Client: My target is the C2 domain of rat phosphatidylinositol 3-kinase C2 domain-containing subunit gamma: HSPDKSPQVQLLMTYEDTKLTILVKHLKNIHLPDGSAPSAHVEIYLLPHPSEVRRKKTKCVPKCTDPTYNEIVVYDDVSGLQGHVLMLIVKSKTVFVGAVNIQLCSVPLNEEKWYPLGNSII

My starting antibody Fv is: VH: EVQLVESGGGLVQPGGSLRLSCAASGFTLDNTIINWVRQAPGKGLEWVGQIFSSTFLGTTHYAESVKGRFTISRDDSKNSLYLQMNSLKTEDTAVYYCAREDILTPDDFYWGQGTTVTVSS VL: DIVMTQTPLSLSVTPGQPASISCKSSQSLLESNGTNDLNWVLQKPGQSPQRLIYEASNRDSGVPDRFSGSGSGTDFTLKISRVEAEDVGVYYCMQDIYLWTFGQGTKLEIK

This is the structural model for those sequences.
């Protein structure tokens, strides 16, 4: 097991009474294509969602390779986690930085976890 | 060249069905959201529904006015999307457009040319 | 649904003069990153719609710099610094923070 230098996102997810809550905590080791520090925000999609379908965005943290957000994103009326995908896309303005696609039925709820960010949406 | 071309419009009686196509060229559907938007004669633009790429499980969403009657589907082998319209009403008379968003690059946004659907007895 | 309200609904402008169109949303379109999910769309006579502005103030590629968008939260403005004959058409604001909704449109004519 070697140290992971790849970009990652740390999330904490809870689910109670059809309410899904996602704490977007940290990113680490993120870079622009030229290797410089991005001014990153995170775009979040929950799919499918019958009434709240568009992306939500975190704040932007300027020029940081390991930014902290500690932002809560809430989705109401989520009738179970089976068949739902959470997509997180990290951007600096309009420049893509990294993304991850998470099947919600396999998520360890109530537990902080780091997820690797890929070079494409999948 | 990025293009979206709608087809399949025509005249249909109330209660009938019609299938519209949206053919994409110059890009693949992998990272896209395709929206259907309609415009009734002399009226403004009205969103009808959307479909996400297969990466997002092909998720669809619909305007309340068409839910249960319209179905959006995709055929990746033909790089095309379809709008199946059932139980058509005179209120569905419109020019139908498909519009493409790119999930990664918000400045990649394209509209098709439109196809006309007329629902009348 | 988020209701989008445009004013005026019709605008007649002398060539070379400025034009301004207001759009108000029933809910805030402001995201935590400071961007607003508000778009401006132009439909020229006999043509399909085309987007001019995204995220309230960013011009799409190929859109002349005489077009500018501003505003935040619930109040947004599209300005054309000097109207040209090619600018005639119907302008719509559209939100994409949720399922898309459009304003009623503002018809721009040359006087």
């Amino acid at each position: 097991h070697s140290p992971d230098k790849s970009p990652q996102v740390q999330l904490l997810m809870t689910y109670e009474d059809t309410k899904l809550t996602i704490l977007v905590k940290h990113l680490k080791n993120i870079h622009l294509p030229d290797g410089s520090a991005p001014s990153a925000h995170v775009e979040i999609y929950l799919l499918p969602h019958p009434s709240e379908v568009r992306r939500k965005k975190t704040k932007c943290v300027p020029k940081c390779t390991d930014p902290t957000y500690n932002e809560i994103v809430v989705y109401d009326d989520v009738s179970g986690l089976q068949g739902h995908v959470l997509m997180l896309i990290v951007k600096s303005k309009t420049v893509f930085v990294g993304a991850v696609n998470i099947q919600l039925c396999s998520v360890p709820l109530n537990e902080e976890k780091w997820y690797p960010l890929g070079n494409s949406i999948i | 060249e990025v293009q979206l071309v709608e087809s399949g419009g025509g005249l249909v009686q109330p209660g009938g069905s019609l299938r519209l196509s949206c053919a994409a060229s110059g890009f693949t559907l992998d990272n896209t959201i395709i929206n259907w938007v309609r415009q009734a004669p002399g009226k403004g633009l009205e969103w009808v529904g959307q479909i996400f790429s297969s990466t997002f499980l092909g998720t669809t969403h619909y305007a309340e006015s068409v839910k249960g009657r319209f179905t959006i589907s995709r055929d990746d082998s033909k790089n095309s999307l379809y709008l199946q319209m059932n139980s058509l009403k005179t209120e569905d008379t419109a020019v139908y457009y498909c519009a493409r968003e790119d999930i990664l690059t918000p400045d990649d946004f394209y509209w098709g040319q439109g196809t006309t659907v007329t629902v009348s007895s | 649904d988020i209701v989008m309200t445009q004013t005026p609904l019709s605008l007649s402008v002398t060539p070379g003069q400025p034009a301004s169109i207001s759009c108000k949303s029933s809910q805030s379109l402001l995201e935590s990153n400071g961007t607003n999910d508000l778009n401006w769309v132009l439909q020229k006579p006999g043509q399909s719609p085309q987007r001019l502005i995204y995220e309230a103030s960013n011009r799409d590629s190929g859109v002349p710099d005489r077009f500018s968008g501003s505003g935040s939260g619930t109040d947004f403005t599209l300005k054309i610094s000097r109207v040209e004959a090619e600018d005639v058409g119907v302008y719509y604001c559209m939100q994409d923070i949720y399922l898309w909704t459009f304003g009623q449109g503002t018809k721009l004519e040359i006087k």

Where does it sit?

Consultant: The heavy chain covers a largely hydrophobic patch that includes target Tyr45, Leu47, Met87 and Ile121. The light chain meets a basic loop running from target Arg54 to Lys59. Numbering is sequential along each chain shown. Every structure and every effect on binding here comes from computational prediction, not measurement.

Client: What happens in the first round, with heavy-chain L57T and E101N?

Consultant: The predicted effect is negative against the parent, meaning the best design so far. Heavy-chain Leu57 rests on target Val85, and heavy-chain Glu101 forms a salt bridge with target Arg54. Losing hydrophobic surface or charge could each hurt, but the variant cannot be placed reliably.

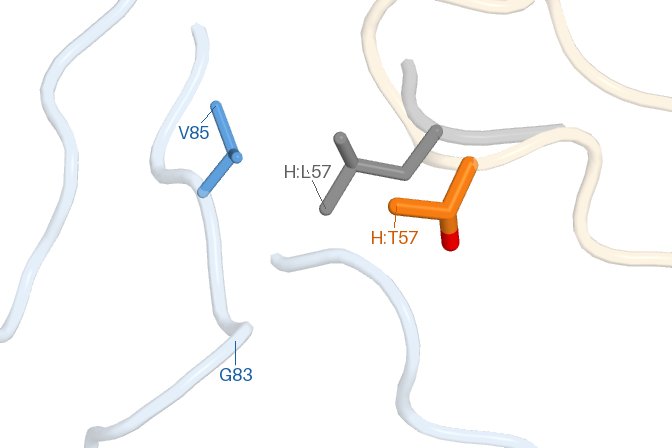
Heavy-chain L57T, with the old side chain gray, the new one orange, and target Gly83 and Val85 blue. In every panel, a dashed line is a polar contact in that particular model; the description keeps to bonds found in a majority of the models.

Client: And heavy-chain N31Q, T55V and F56Y with light-chain E31D?

Consultant: A predicted loss. All three original heavy-chain residues touch target Ile121, while light-chain Glu31 hydrogen-bonds to the backbone of target Lys57. The tyrosine's hydroxyl may suit the hydrophobic patch poorly, though with an uncertain pose no edit can be singled out.

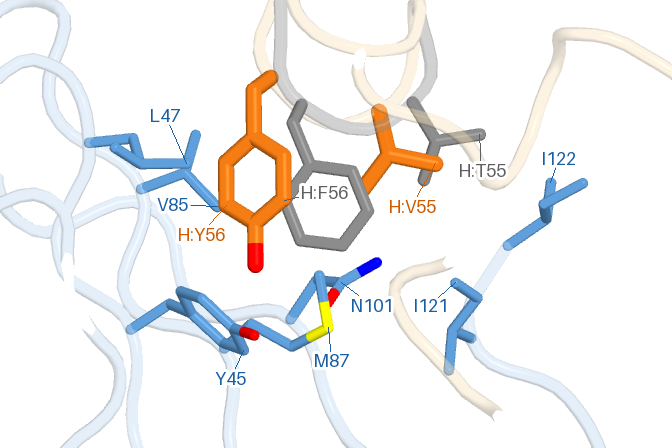
Heavy-chain F56Y and T55V near target Leu47, Met87 and Ile121.

Client: What about heavy-chain T59L alone?

Consultant: That brings a large predicted loss. The threonine lies against target Leu47 and Pro48. Leucine may be too bulky there, although no dependable structure confirms it.

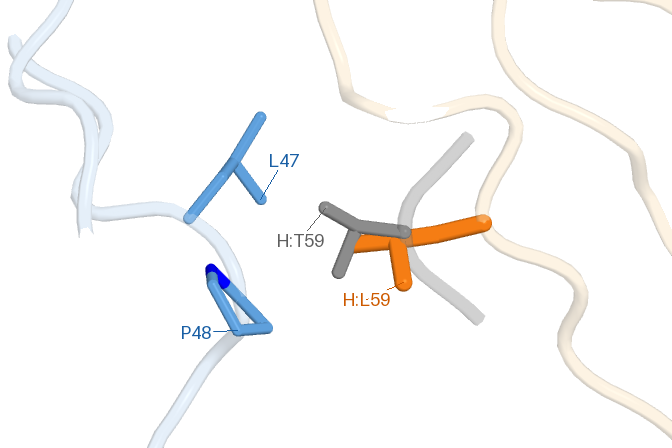
Heavy-chain T59L beside target Leu47 and Pro48.

Client: How does light-chain S32R fare?

Consultant: It gives a large predicted gain and becomes the parent. Serine hydrogen-bonds to target Glu71, whereas arginine forms a salt bridge with it and lies along target Lys57 and Thr58. Pairing with an acid beside this basic loop probably explains the benefit.

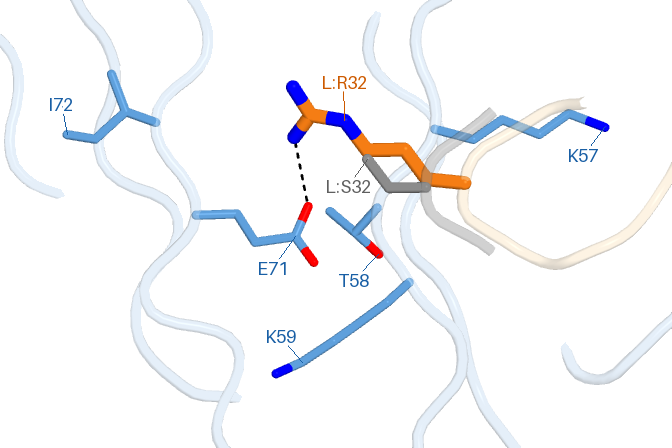
Light-chain S32R with target Lys57, Thr58 and Glu71.

Client: Next, heavy-chain T55N with light-chain E31Q?

Consultant: The predicted effect is neutral, so the parent stays. The asparagine adds hydrogen bonds to target Asn101 and Ile121. The glutamine trades a salt bridge with target Arg55 for hydrogen bonds to that loop's backbone, while light-chain Thr35 loses its bond to target Lys57. These changes may cancel.

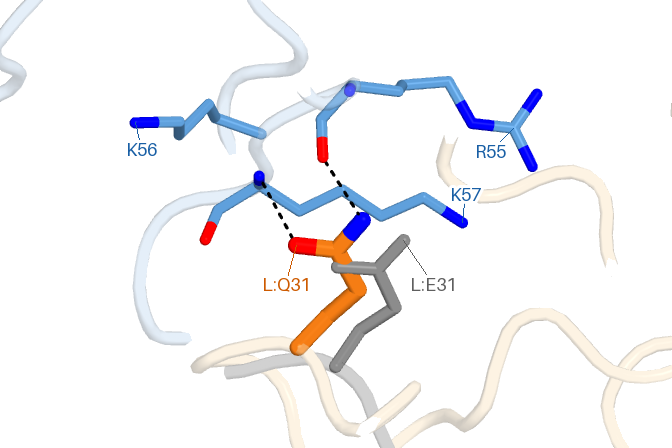
Light-chain E31Q beside target Arg55, Lys56 and Lys57.

Client: And light-chain I97L?

Consultant: Predicted binding is essentially unchanged. Both side chains only graze target Arg54, so their branching seems to matter little.

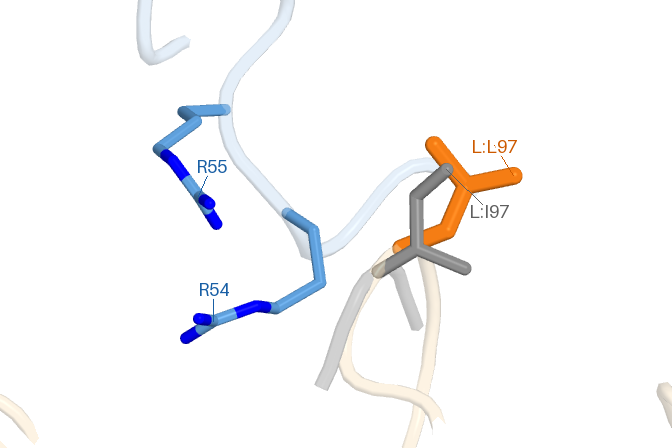
Light-chain I97L near target Arg54 and Arg55.

Client: What does light-chain R32T do?

Consultant: Its predicted effect is strongly negative. No reliable pose emerges, but a short, neutral threonine cannot reproduce the salt bridge to target Glu71, which supports the importance of arginine's reach and charge.

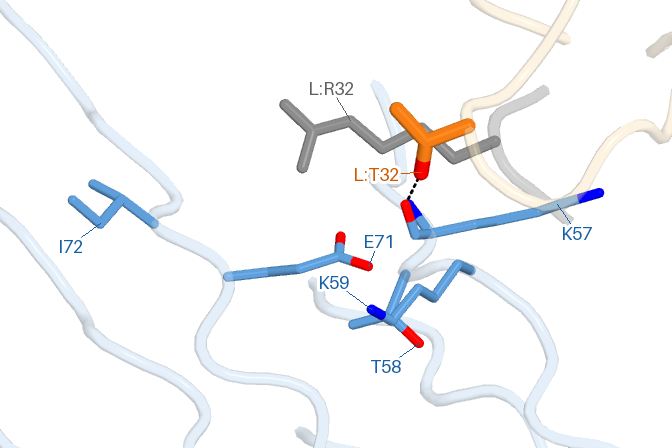
Light-chain R32T with target Lys57, Thr58 and Glu71.

Client: How about heavy-chain F52V with light-chain E31L, R32F and N33D?

Consultant: A large predicted loss, with no trustworthy pose. In the parent, heavy-chain Phe52 covers target Tyr45 and Leu47, and the three light-chain residues make polar contacts with target Arg55, Glu71 and His41, respectively. Shrinking the ring and removing charge pairs are both plausible causes.

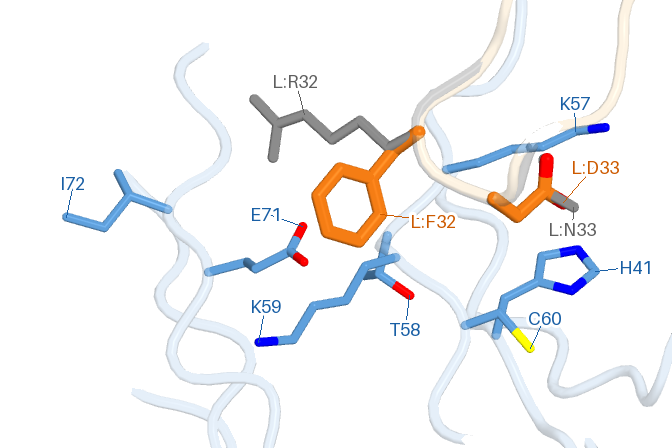
Light-chain R32F and N33D, laid onto the parent's pose, near target His41, Thr58 and Glu71.

Client: And heavy-chain T59I with light-chain E55R?

Consultant: The predicted effect is again strongly negative, and the placement is uncertain. Isoleucine may crowd target Leu47 and Pro48, as suspected for leucine. The arginine also puts positive charge near target Lys57, which the glutamate only brushes. Either could contribute.

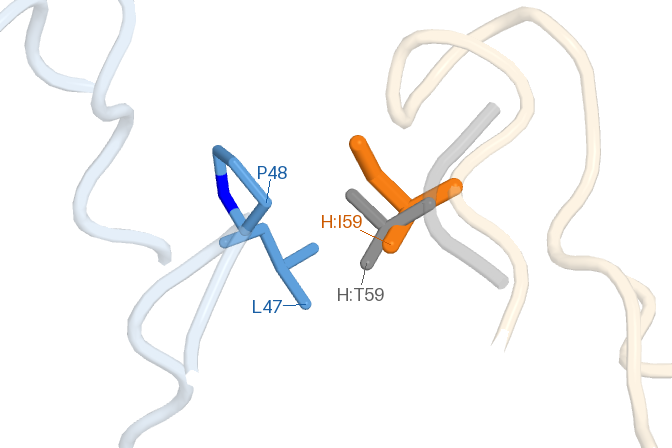
Heavy-chain T59I beside target Leu47 and Pro48.

Client: What comes of heavy-chain N31W, F56M and L104W with light-chain Y98F?

Consultant: This round is a predicted loss. Heavy-chain Leu104 touches target Ile89, Phe96 and Ile121 and bonds through its backbone to target Lys91; tryptophan there keeps only the Phe96 contact. Heavy-chain position 31 shifts from target Ile121 to Ser120. The methionine gives up target Tyr45, while light-chain Phe98 picks up target Tyr45 and Leu47, apparently without making up the difference.

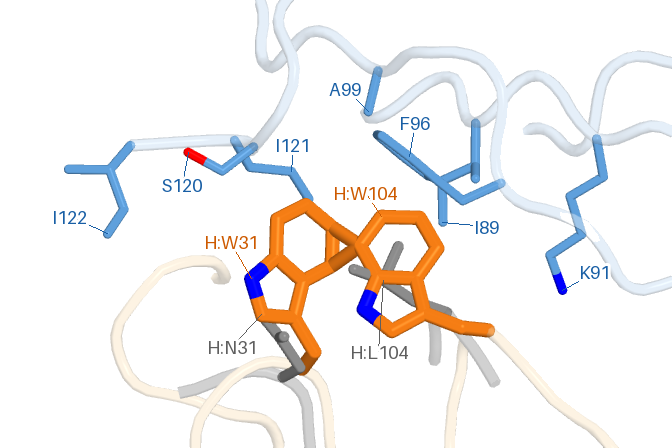
Heavy-chain L104W and N31W among target Ile89, Phe96, Ser120 and Ile121.

Client: Next, heavy-chain I103Y with light-chain R32F?

Consultant: The pair produces a large predicted loss. Phenylalanine cannot keep the salt bridge to target Glu71, and tyrosine may fit poorly where isoleucine meets target Tyr45. The variant has no settled pose, and the two effects cannot be separated.

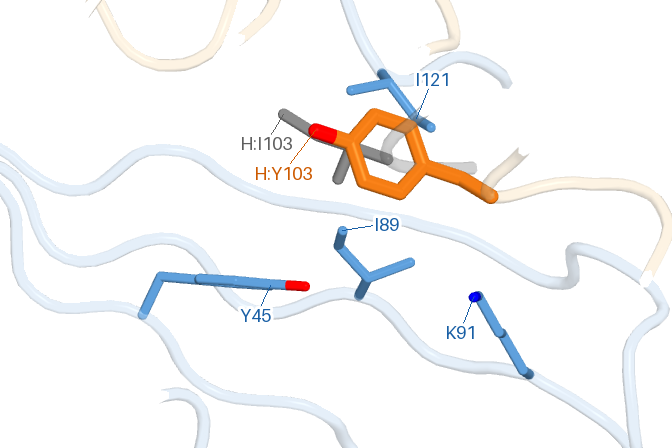
Heavy-chain I103Y near target Tyr45, Ile89 and Lys91.

Client: What about heavy-chain F56A and I103L?

Consultant: The predicted effect is positive, and both edits carry forward. Where isoleucine leans on target Tyr45, leucine also reaches target Met87, Ile89 and Ile121, keeping the backbone hydrogen bond to target Lys91. Alanine surrenders most of the phenylalanine's packing, but heavy-chain Phe52 now meets target Met87. Removing the ring may let its neighbours settle into the patch, though neither edit is tested alone.

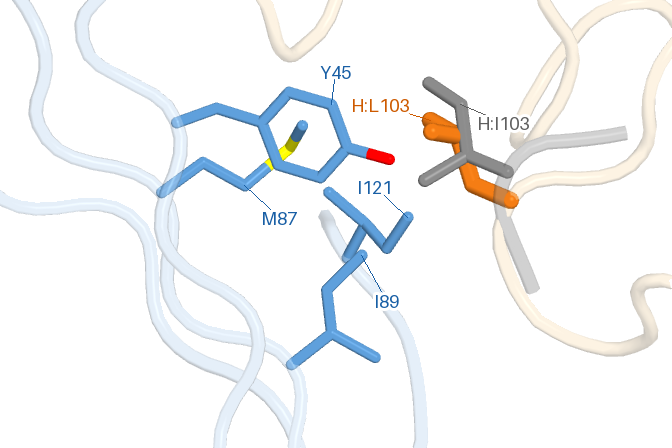
Heavy-chain I103L with target Tyr45, Met87, Ile89 and Ile121.

Client: And light-chain L99T?

Consultant: There is no appreciable predicted change, so leucine stays. It has no steady target contact in this parent, and threonine merely skims target His49.

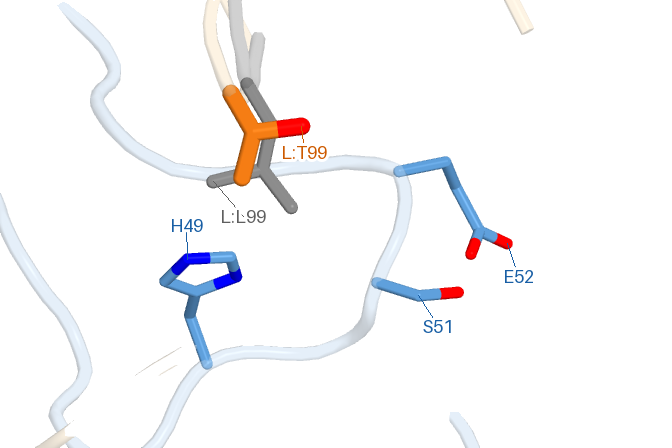
Light-chain L99T near target His49, Ser51 and Glu52.

Client: What does light-chain E31Q do on its own?

Consultant: It yields a predicted gain and joins the parent. Here the glutamate only rests against target Lys57, whereas glutamine's amide, which can donate hydrogen bonds, engages the backbone of target Arg55 and Lys57. Light-chain Asp96 also gains a salt bridge with target Arg55. Unlike in the earlier pairing with heavy-chain T55N, the glutamate has no salt bridge to lose, which may explain the different outcome.

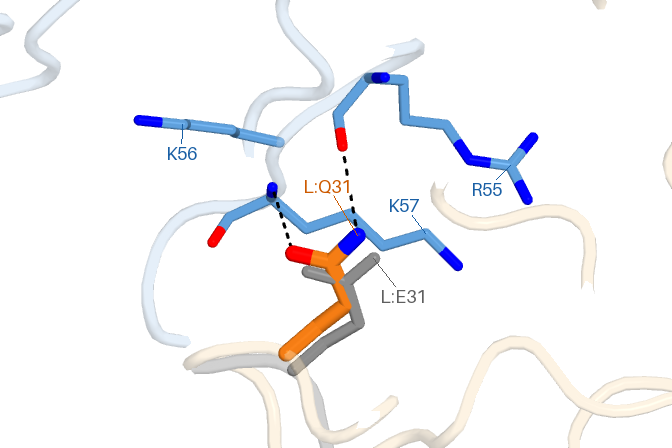
Light-chain E31Q alongside target Arg55, Lys56 and Lys57.

Client: How about heavy-chain T55N and D107L with light-chain I97Y and Y98G?

Consultant: Together their predicted effect is positive, and all four are kept. Heavy-chain Leu107 reaches target Thr94, where aspartate has no stable contact. Light-chain Tyr97 takes over packing against target Val53 as glycine vacates the neighbouring position, and it retains the backbone bond to target Arg54. Heavy-chain Asn55 makes much the same hydrogen bonds as threonine. The new packing may help, but the credit belongs to the set.

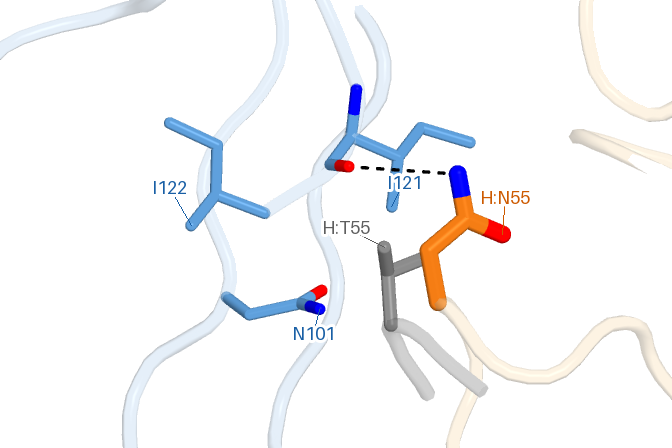
Heavy-chain T55N with target Asn101, Ile121 and Ile122.

Client: And light-chain Y97D with G98D?

Consultant: That is a predicted loss. Light-chain Asp97 forms a salt bridge with target Arg54, but heavy-chain Glu101 loses its own, and the tyrosine's contact with target Val53 goes. Likewise, light-chain Asp98 bonds to target His49 while heavy-chain Gln50 and Phe52 let go of it. The new acids seem to compete for partners already engaged.

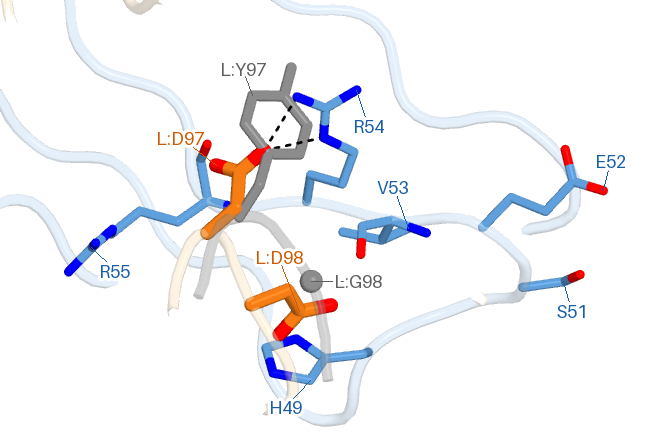
Light-chain Y97D and G98D near target His49, Val53 and Arg54.

Client: Which design ranks highest overall?

Consultant: The one carrying heavy-chain T55N, F56A, I103L and D107L with light-chain E31Q, S32R, I97Y and Y98G. It shows a large predicted gain over the start, and its interface is modelled with confidence.

Its sequence is: VH: EVQLVESGGGLVQPGGSLRLSCAASGFTLDNTIINWVRQAPGKGLEWVGQIFSSNALGTTHYAESVKGRFTISRDDSKNSLYLQMNSLKTEDTAVYYCAREDLLTPLDFYWGQGTTVTVSS VL: DIVMTQTPLSLSVTPGQPASISCKSSQSLLQRNGTNDLNWVLQKPGQSPQRLIYEASNRDSGVPDRFSGSGSGTDFTLKISRVEAEDVGVYYCMQDYGLWTFGQGTKLEIK

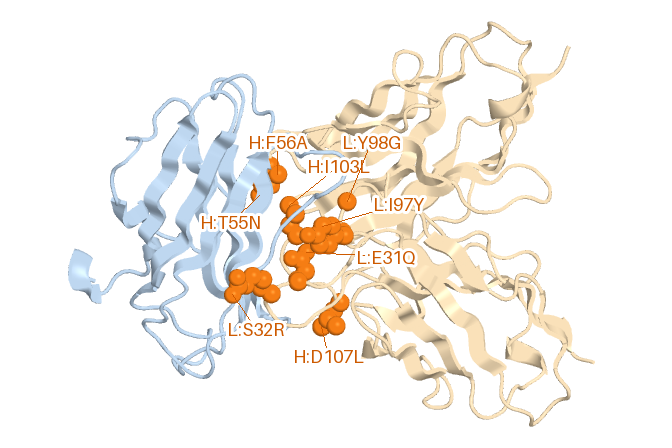
The whole final complex, with the target pale blue, the binder pale orange and side chains that differ from the start as orange spheres.

Client: So what does this target want from a binder?

Consultant: Along the basic loop, the predictions favor light-chain Arg32 to pair with target Glu71, and light-chain Gln31 to bond to the loop's backbone. Single edits support both, though the glutamine's benefit may depend on its surroundings. Heavy-chain Glu101 and light-chain Asp37, Glu55 and Asp96 supply the acids for target Arg54, Arg55 and Lys57.

On the hydrophobic patch, they favor an aromatic heavy-chain Phe52 and aliphatic Leu103 and Leu104, with a small Ala56 alongside. Heavy-chain Leu107 and light-chain Tyr97 add packing at target Thr94 and Val53. These preferences rest on combined edits, so they are less certain.

The predictions also favor keeping the compact heavy-chain Thr59 and avoiding threonine or phenylalanine at light-chain position 32. More tentatively, they argue against large aromatics at heavy-chain positions 103 and 104, and against extra acids at light-chain positions 97 and 98, where new contacts come at the expense of existing ones.